Substitutions in a minibinder against an AraC-type DNA-binding protein

The target is an AraC-type DNA-binding protein from Bacteroidota.

Target sequence: MTIHYFDIYKGIYDFEMHDIHTTNHAHPVVEVIIAIKGTFSLKVNELVSENLVFAIVDANVKHQFSSQDCLVKTLMIESHNNMLSEFLIQSGIILSNGYYTSTTFPEKQQFYTHLKEFALNNDLKTPLDTRIAKCLDIITHKKVTYETLIPSLRDSVFLSESRLSHLFKEHIGVSIKKYLVWNNLKKAIQSHLQNNNTLTEASLEHGFFDQAHLSNAFKNVLGVPPSKAYNSRTVQF

Starting binder sequence: PPTAKETFLAALMFLFAFFGQIADGISAERRAAGQGPDGDPAAEEADDDRLYRVMMSLVARLDLLEDRLREEERRRARQ

Computed backbone of the complex, before any changes:
């Protein structure tokens, strides 16, 4: 696996990997996938699309990827305003039920590069709601724990906790707590890439802590020991 | 061969890519245990608290894996 780009401030992540295998899941990014060699399959709402070379999956759409002997590039974008959807429309791409697939896409690599450049030169991450934009800014740029974050957000945007939680989920698609966990993972990765820190230091710096529960949680949720995940070209549950 | 850093980043990338699956697994365990329906604010808050604890535990396990890989690299370098 190769990391071509990783920027939590822009919300842009570009990876290359041999094969893709997932269970049915969702995440708070728009995902653009191309096959450089071979093909992949996508399942959404029990509909299977096979022999794909190109796909886009909208944020928070449940989906499952699979492949065999496929070289895949994946561009993930945090899109919380209308700029990405406008780019797709102008490019002639209409998402249907939250996704788009193709078995043929002659200019897939050029499209992928153009979309990445568009995302790098424009702000796709900042929500149109100024209150939620402020919440995202605090989460992204400040060192906070969960216990200090919620009161700080309420005080900054003058909302009750209940109203803040509803508004955030409406605009971002996930709860504040889920977004915080996901954002802490991103911060750990970013810190490790830039500052050459150990995971322990990055975890403490970005609110990750407590080694006591790793083995139980990993086994209970993933069903796979970490050593097996470490030695595989692809990871499956 | 991959370095301890590369292996650690790959494991972090694994957790990042499978974040949604972990969250869904927690909700499924709650439903199977009869501990509240989807859409209940208290049940969703408990799911989010468990997700936070689970992810912190997984990061700690990856730190232990990184330490073992760094020690293995040091042994190879001494020979």
């Amino acid at each position: 696996m190769t990391i071509h780009y990783f920027d939590i401030y822009k919300g842009i992540y570009d990876f290359e990997m041999h094969d893709i295998h997932t269970t049915n899941h969702a995440h708070p990014v728009v995902e653009v996938i191309i096959a450089i060699k071979g093909t992949f399959s996508l399942k959404v709402n029990e509909l299977v699309s096979e022999n794909l070379v190109f796909a886009i999956v909208d944020a928070n759409v449940k989906h499952q990827f699979s492949s065999q002997d496929c070289l895949v590039k994946t561009l993930m974008i945090e899109s919380h305003n209308n700029m990405l959807s406008e780019f797709l429309i102008q490019s002639g791409i209409i998402l249907s039920n939250g996704y788009y697939t193709s078995t043929t896409f002659p200019e897939k690599q050029q499209f992928y590069t153009h979309l990445k450049e568009f995302a790098l030169n424009n702000d796709l991450k900042t929500p149109l709601d100024t209150r939620i934009a402020k919440c995202l800014d605090i989460i992204t740029h400040k060192k906070v724990t969960y216990e200090t974050l919620i009161p700080s957000l309420r005080d900054s945007v003058f909302l009750s906790e209940s109203r803040l939680s509803h508004l955030f989920k409406e605009h971002i698609g996930v709860s504040i707590k889920k977004y915080l966990v996901w954002n802490n993972l991103k911060k750990a990765i970013q810190s490790h890439l830039q500052n050459n820190n150990t995971l322990t230091e990055a975890s403490l710096e970005h609110g990750f802590f407590d080694q006591a529960h790793l083995s139980n949680a990993f086994k209970n949720v993933l069903g796979v020991p970490p050593s097996k995940a470490y030695n595989s070209r692809t990871v499956q549950f | 061969p991959p370095t301890a850093k590369e292996t650690f980043l790959a494991a972090l990338m694994f957790l990042f890519a499978f974040f949604g699956q972990i969250a869904d697994g927690i909700s499924a365990e709650r439903r199977a245990a009869g501990q509240g329906p989807d859409g209940d604010p208290a049940a969703e808050e408990a799911d989010d608290d468990r997700l936070y604890r689970v992810m912190m535990s997984l990061v700690a396990r990856l730190d232990l894996l990184e330490d073992r890989l760094r020690e293995e690299e040091r042994r190879r370098a001494r020979q």

All structures and binding effects here are model predictions, so experiments might show something different.

1. What's the binding verdict on D63->I? The starting binder is the first template, the best design so far, and it cannot be placed reliably on the target, so D63 on its helix 2 has no known partners. Prediction: Favorable, with much stronger binding expected. I63 lies against target L199 and F218, a hydrophobic patch that probably suits isoleucine far better than a charged aspartate. This variant becomes the template.

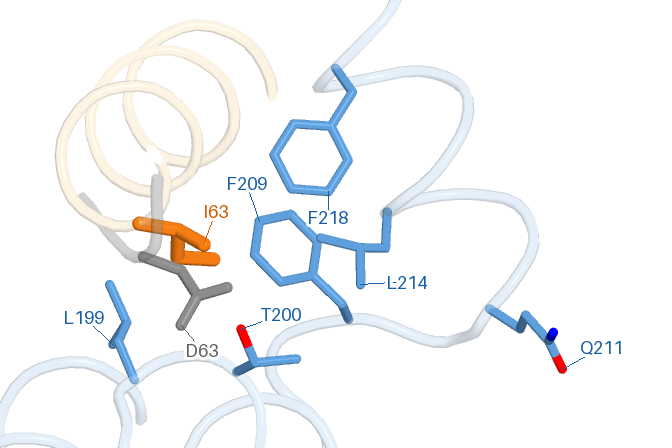
Binder D63->I near target L199, T200 and F218, with the old side chain gray, the new one orange and target residues blue. In every panel, a dashed line is a polar contact in that particular model; the text follows the consensus of the predictions, so the two can differ.

2. Could F19->Y/E29->D/R61->E weaken the modelled interaction? On binder helix 1, F19 contacts target K178, V181, W182 and L185, and E29 grazes target A229; on helix 2, R61 meets target V221 and F237. Prediction: Yes, it likely weakens it, and the template stays. The binder shifts, and Y19 hydrogen-bonds to the backbone of target K178 but loses L185. E61 loses target F237, and D29 has no steady partner. Reduced hydrophobic packing may be the cost, though no single substitution can be blamed.

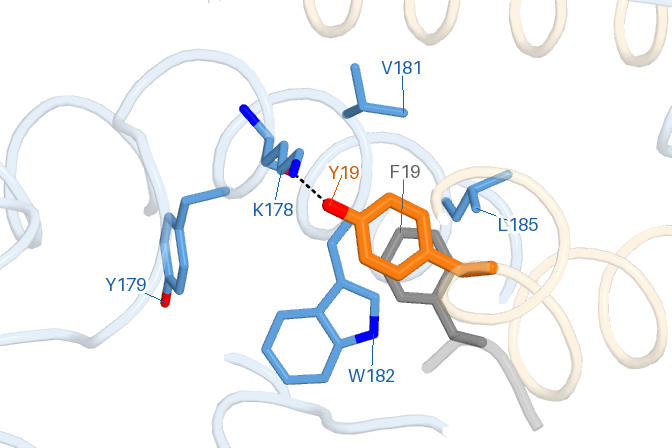
Binder F19->Y beside target K178, V181, W182 and L185.

3. True or false: I26->F/E44->W/L58->E would boost predicted affinity. Binder E44, on helix 2, forms a salt bridge with target K169, while binder I26 (helix 1) and L58 (helix 2) make no lasting target contact. Prediction: False; computed affinity falls sharply, and the template stays. The variant has no reliable docking position. Tryptophan cannot keep the salt bridge, and the other substitutions might disturb the binder's own fold, but these effects cannot be separated.

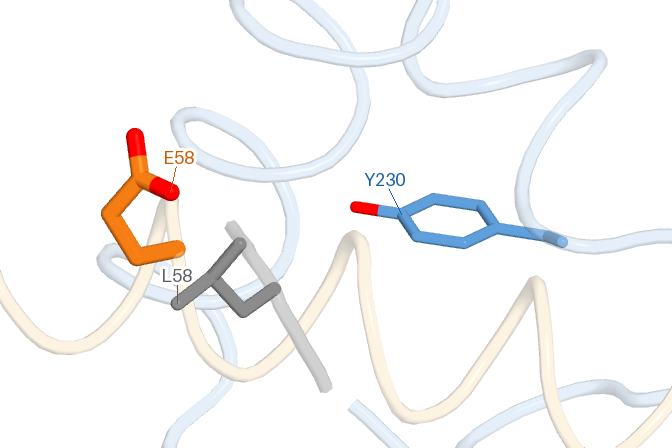
Binder L58->E with target Y230.

4. Claim: the D48->W variant is a better predicted binder than the template. Agree or disagree? Binder D48, on helix 2, makes a backbone hydrogen bond to target Y146, hydrogen-bonds to S175 and rests against K177. Prediction: Disagree; it is expected to bind far worse and is dropped. No dependable complex emerges. This polar site probably favors a short hydrogen-bond acceptor over a bulky ring.

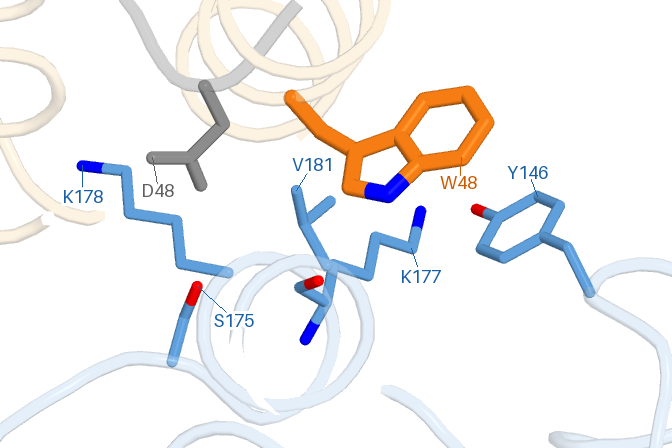
Binder D48->W among target Y146, S175 and K177.

5. What's the binding verdict on A17->M? Binder A17, on helix 1, touches target F15. Prediction: Indifferent, with no real change in computed binding, so the template keeps alanine. Methionine reaches target M1 and M17 as well as F15. Nearby, binder Q21 gains a hydrogen bond to target H25, while binder D24 loses contact with it. There seems to be room for a longer side chain, but the added contacts bring no clear benefit.

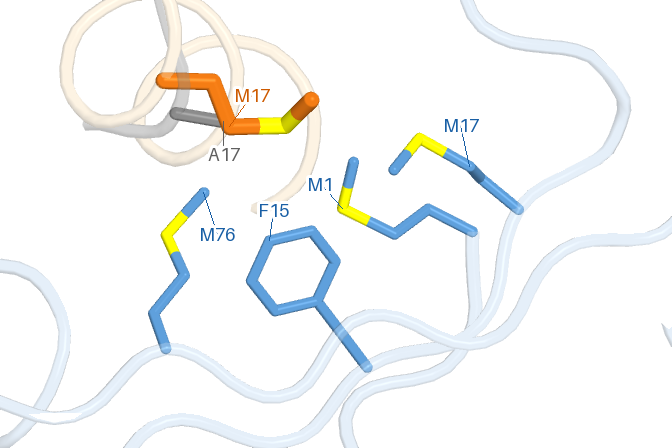
Binder A17->M near target M1, F15 and M17.

6. Could L15->M/D48->E/E66->T weaken the modelled interaction? Binder L15, on helix 1, contacts target L185. On helix 2, D48 engages target Y146, S175 and K177, and E66 hydrogen-bonds to the backbone of target L199. Prediction: Yes, it likely weakens it greatly, and the template stays. The binder can no longer be placed with confidence. Both variants that replace D48 fare badly, hinting that aspartate's length matters as well as its charge, although the other two substitutions could be responsible here.

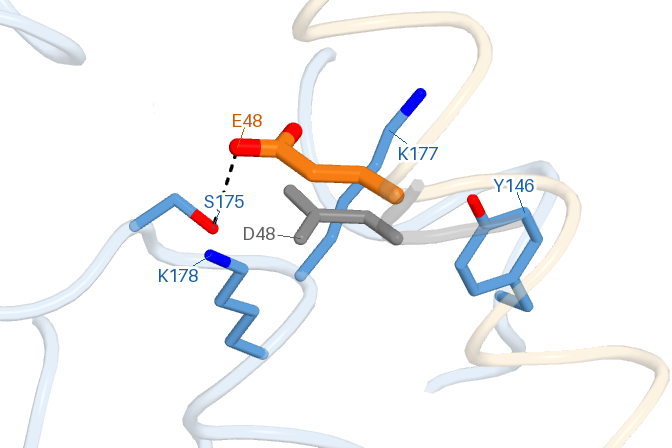
Binder D48->E beside target Y146, S175 and K177.

7. True or false: F16->M would boost predicted affinity. Binder F16, on helix 1, nestles among target F6, Y13, M76, W182, K186 and I189, with a backbone hydrogen bond to W182. Prediction: False; computed affinity drops steeply, and F16 is kept. Methionine picks up target F15 and L185 but loses Y13, M76 and the hydrogen bond. The binder moves, and its A17, Q21 and D24 also lose contacts. The pocket probably needs the breadth and rigidity of an aromatic ring.

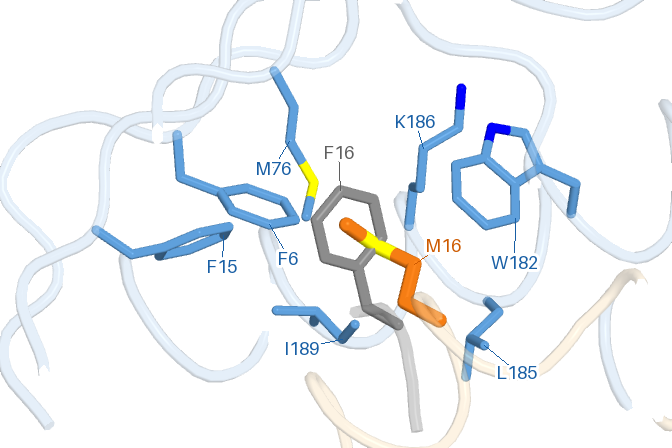
Binder F16->M among target F6, F15, W182 and I189.

8. Claim: the G20->M variant is a better predicted binder than the template. Agree or disagree? Binder G20, on helix 1, only brushes target H25 and A26. Prediction: Disagree; it is expected to bind far worse, so glycine stays. The variant finds no convincing position on the target. Glycine probably allows a close approach that a long side chain would block.

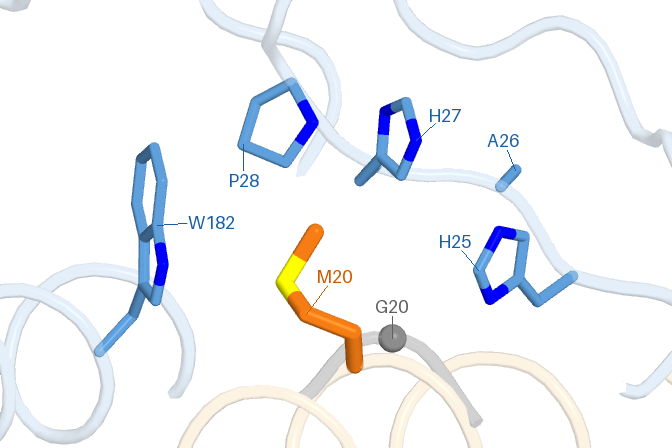
Binder G20->M near target H25, A26 and W182.

9. What's the binding verdict on A60->D? Binder A60, on helix 2, sits against target A217 and F218. Prediction: Unfavorable, with weaker binding expected, so alanine stays. D60 holds no steady contact, and the binder repositions. Its T7, F14 and F18 gain contacts, while its L9, M13 and A17 part from target I3, F6 and F15. The cost of burying a charge against a nonpolar surface may drive this movement.

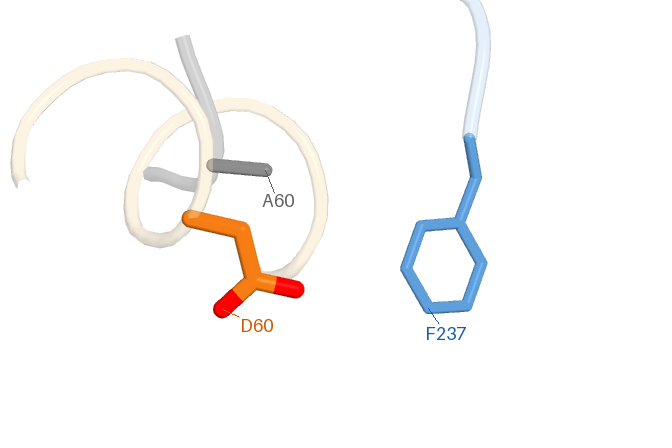
Binder A60->D with target F237, the old binder overlaid on the new pose.

10. Could E29->D alone weaken the modelled interaction? Binder E29, on helix 1, makes only glancing contact with target A229. Prediction: Unlikely; it should stay similar, and the template is unchanged. D29 has no steady partner. As the binder shifts, its Q21 hydrogen-bonds to target T23 and its R61 leaves target V221. A shorter acid seems tolerated, which points to F19->Y, R61->E or both as the likelier problem in variant 2.

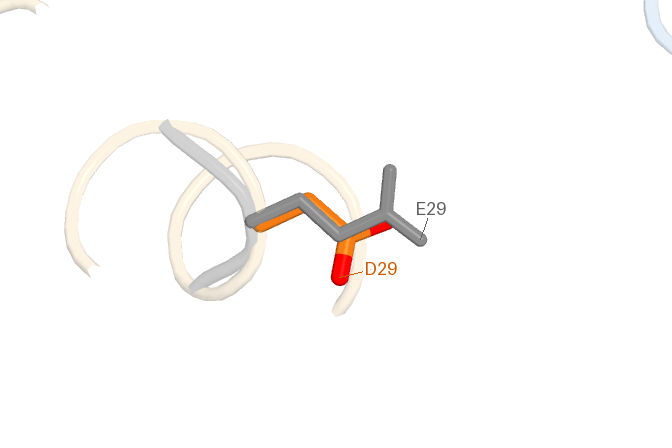
Binder E29->D, the old binder overlaid on the new pose, with no target residue near enough to draw.

11. True or false: E29->K would boost predicted affinity. This replaces the same binder glutamate at the fringe of target A229. Prediction: False; computed affinity goes down, and E29 stays. K29 also lacks a steady partner. The binder shifts, its Q21 bonds to target T23, and its M55 loses target L185. Since aspartate is tolerated, charge reversal is a plausible cause, perhaps through repulsion from nearby target K228, but the direct contacts do not settle it.

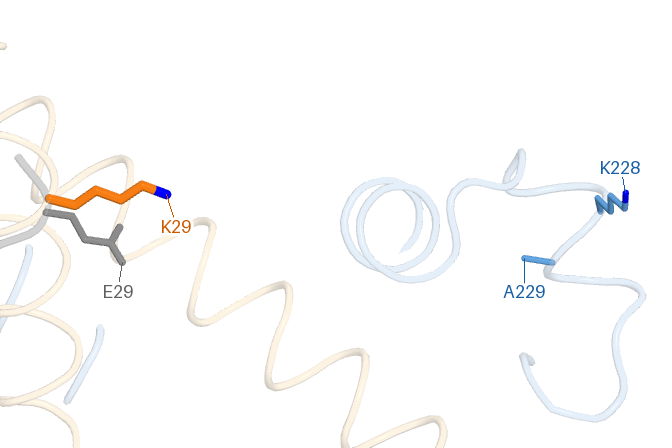
Binder E29->K near target K228 and A229.

12. Claim: the A17->M/F18->N/Y52->H variant is a better predicted binder than the template. Agree or disagree? On binder helix 1, A17 touches target F15, and F18 skims target H21 and T22. On helix 2, Y52 contacts target Y146 and V181 and hydrogen-bonds to the backbone of F208. Prediction: Agree; it is expected to bind better, and all three substitutions enter the template. Binder M17 reaches target M1, F15 and M17, while binder N18 has no steady partner. H52 keeps target Y146 and V181 but lacks the hydrogen bond. The binder shifts, and its K5 gains a backbone hydrogen bond to target H192. Because A17->M alone is neutral, the gain probably involves the other substitutions or the combination; removing a little-used hydrophobic ring at position 18 is one possibility.

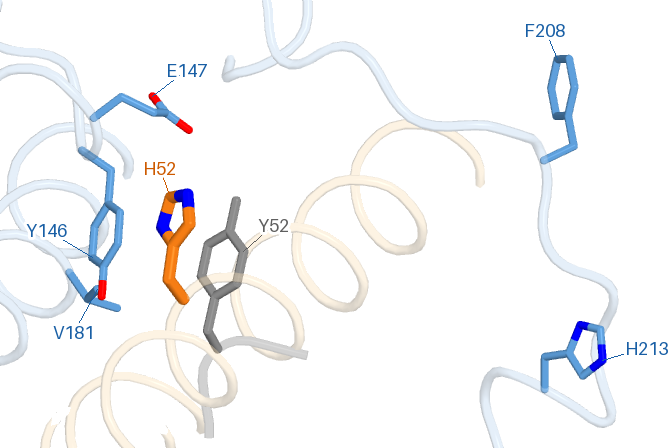
Binder Y52->H beside target Y146, V181 and F208.

13. What's the binding verdict on M56->H? Binder M56, on helix 2, leans on target H206. Prediction: Indifferent, with no real change in computed binding, so methionine stays. The binder shifts, and H56 only just reaches target A217. The methionine contact apparently contributes little.

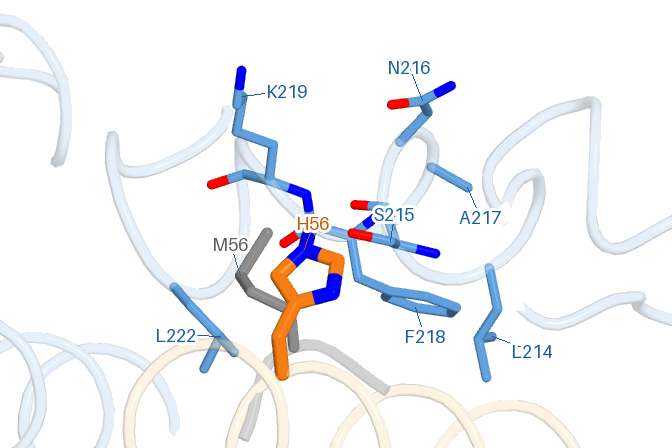
Binder M56->H near target L214, A217 and F218.

14. Could E66->L weaken the modelled interaction? In the current template, binder E66 on helix 2 only grazes target H192. Prediction: Unlikely; it should stay similar, and glutamate is kept. The binder moves, and L66 finds no lasting partner. There seems to be little for this substitution to lose, and leucine adds no packing.

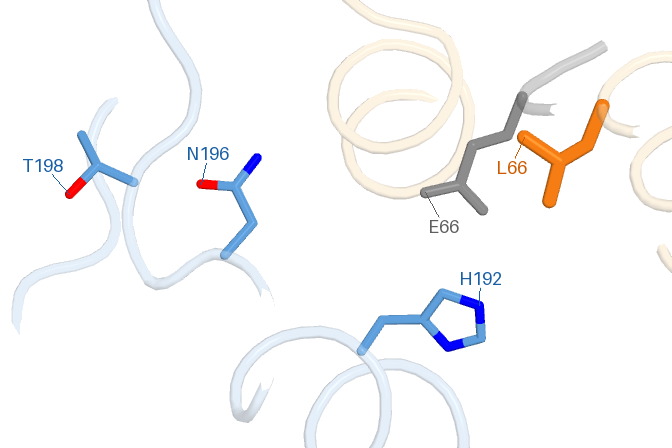
Binder E66->L near target H192, N196 and T198.

15. True or false: K5->R would boost predicted affinity. Binder K5, early in helix 1, lies against target H192 and makes a backbone hydrogen bond to it. Prediction: False; computed affinity stays level, and lysine remains. R5 hydrogen-bonds to target N196 and the backbone of H192. In the shifted complex, binder L12, M56 and V59 gain contacts with target L199, F209 and F208, respectively. Either long, basic residue seems to serve, and the added contacts do not explain the level outcome.

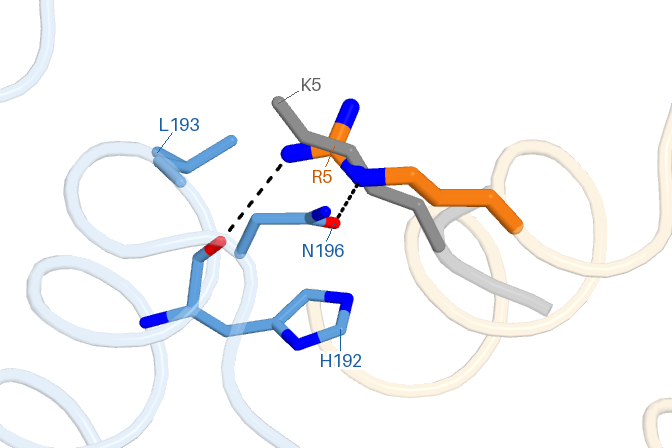
Binder K5->R beside target H192, L193 and N196.

16. Claim: the F8->T variant is a better predicted binder than the template. Agree or disagree? Binder F8, on helix 1, rests on target H192. Prediction: Agree; it is expected to bind better and becomes the template. T8 only brushes target H192 and L199. The binder resettles, bringing its L12 onto target L199 and its M56 onto target F209, while its L9 leaves target I3. Binder K5 now bonds to the backbone of target H192 in place of its earlier hydrogen bond. The benefit may be indirect, with a smaller side chain letting neighbors seat more closely.

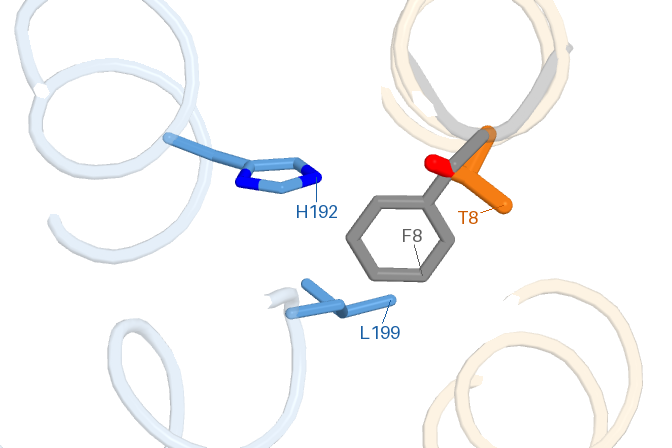
Binder F8->T with target H192 and L199, the old binder overlaid on the new pose.

17. What's the binding verdict on Q21->A? Binder Q21, on helix 1, contacts target T22 and H25. Prediction: Indifferent, with no real change in computed binding, so glutamine stays. A21 retains only target H25, suggesting that a longer reach along this loop adds little.

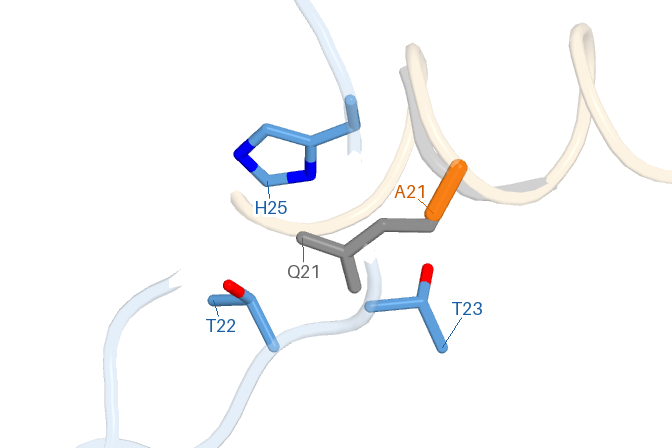
Binder Q21->A near target T22, T23 and H25.

18. Could M56->V weaken the modelled interaction? Binder M56 now lies against target F209 and H213. Prediction: Unlikely; it should stay similar, and the template is unchanged. V56 keeps target F209 but loses H213. With histidine also neutral on an earlier template, this position appears tolerant of both size and polarity.

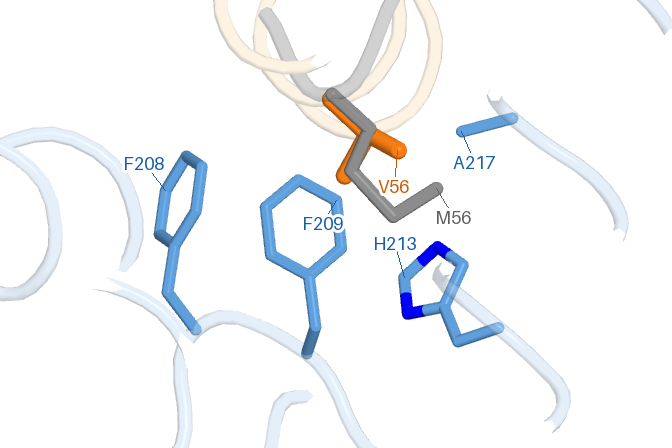
Binder M56->V beside target F208, F209 and H213.

The best design overall is variant 16, which carries F8->T/A17->M/F18->N/Y52->H/D63->I. It is predicted to bind far better than the starting binder, and its interface is modelled with confidence.

Final binder sequence: PPTAKETTLAALMFLFMNFGQIADGISAERRAAGQGPDGDPAAEEADDDRLHRVMMSLVARLILLEDRLREEERRRARQ

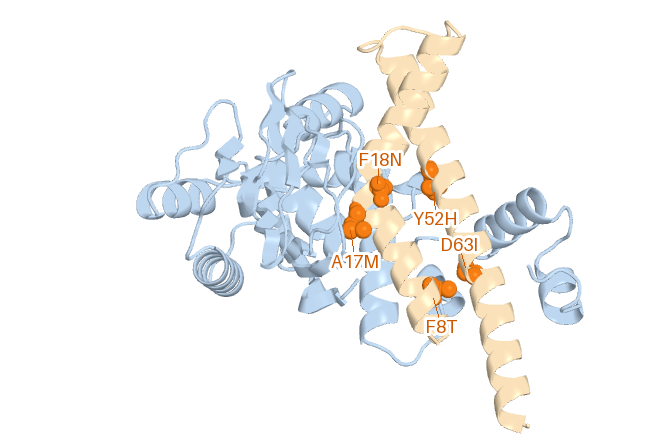
The whole final complex, with the target pale blue, the binder pale orange and side chains that differ from the start as orange spheres.

Against this target, the predictions favor a hydrophobic anchor on each binder helix. On helix 1, position 16 needs an aromatic ring, or at least more than methionine offers, for the pocket around target F6, Y13 and W182. Binder L9, L12, M13, M17 and F19 extend that nonpolar face. On helix 2, isoleucine at 63 and alanine at 60 suit the patch around target L199, A217 and F218, with binder V59 and L64 alongside.

The predictions also favor acidic residues early in helix 2. Binder D48 hydrogen-bonds to target Y146 and S175, binder E44 pairs with target K169, and binder E45 and D49 pair with target K177. Of these, only D48 is tested on its own.

Elsewhere on the binder, the models prefer glycine to methionine at 20 and threonine to phenylalanine at 8, and they support M17, N18 and H52 only as a set. Positions 5, 21, 56 and 66 tolerate the single substitutions tried without any predicted gain. The predictions argue against aspartate at 60 or 63, bulk at 20 or 48, lysine at 29, and loss of the ring at 16.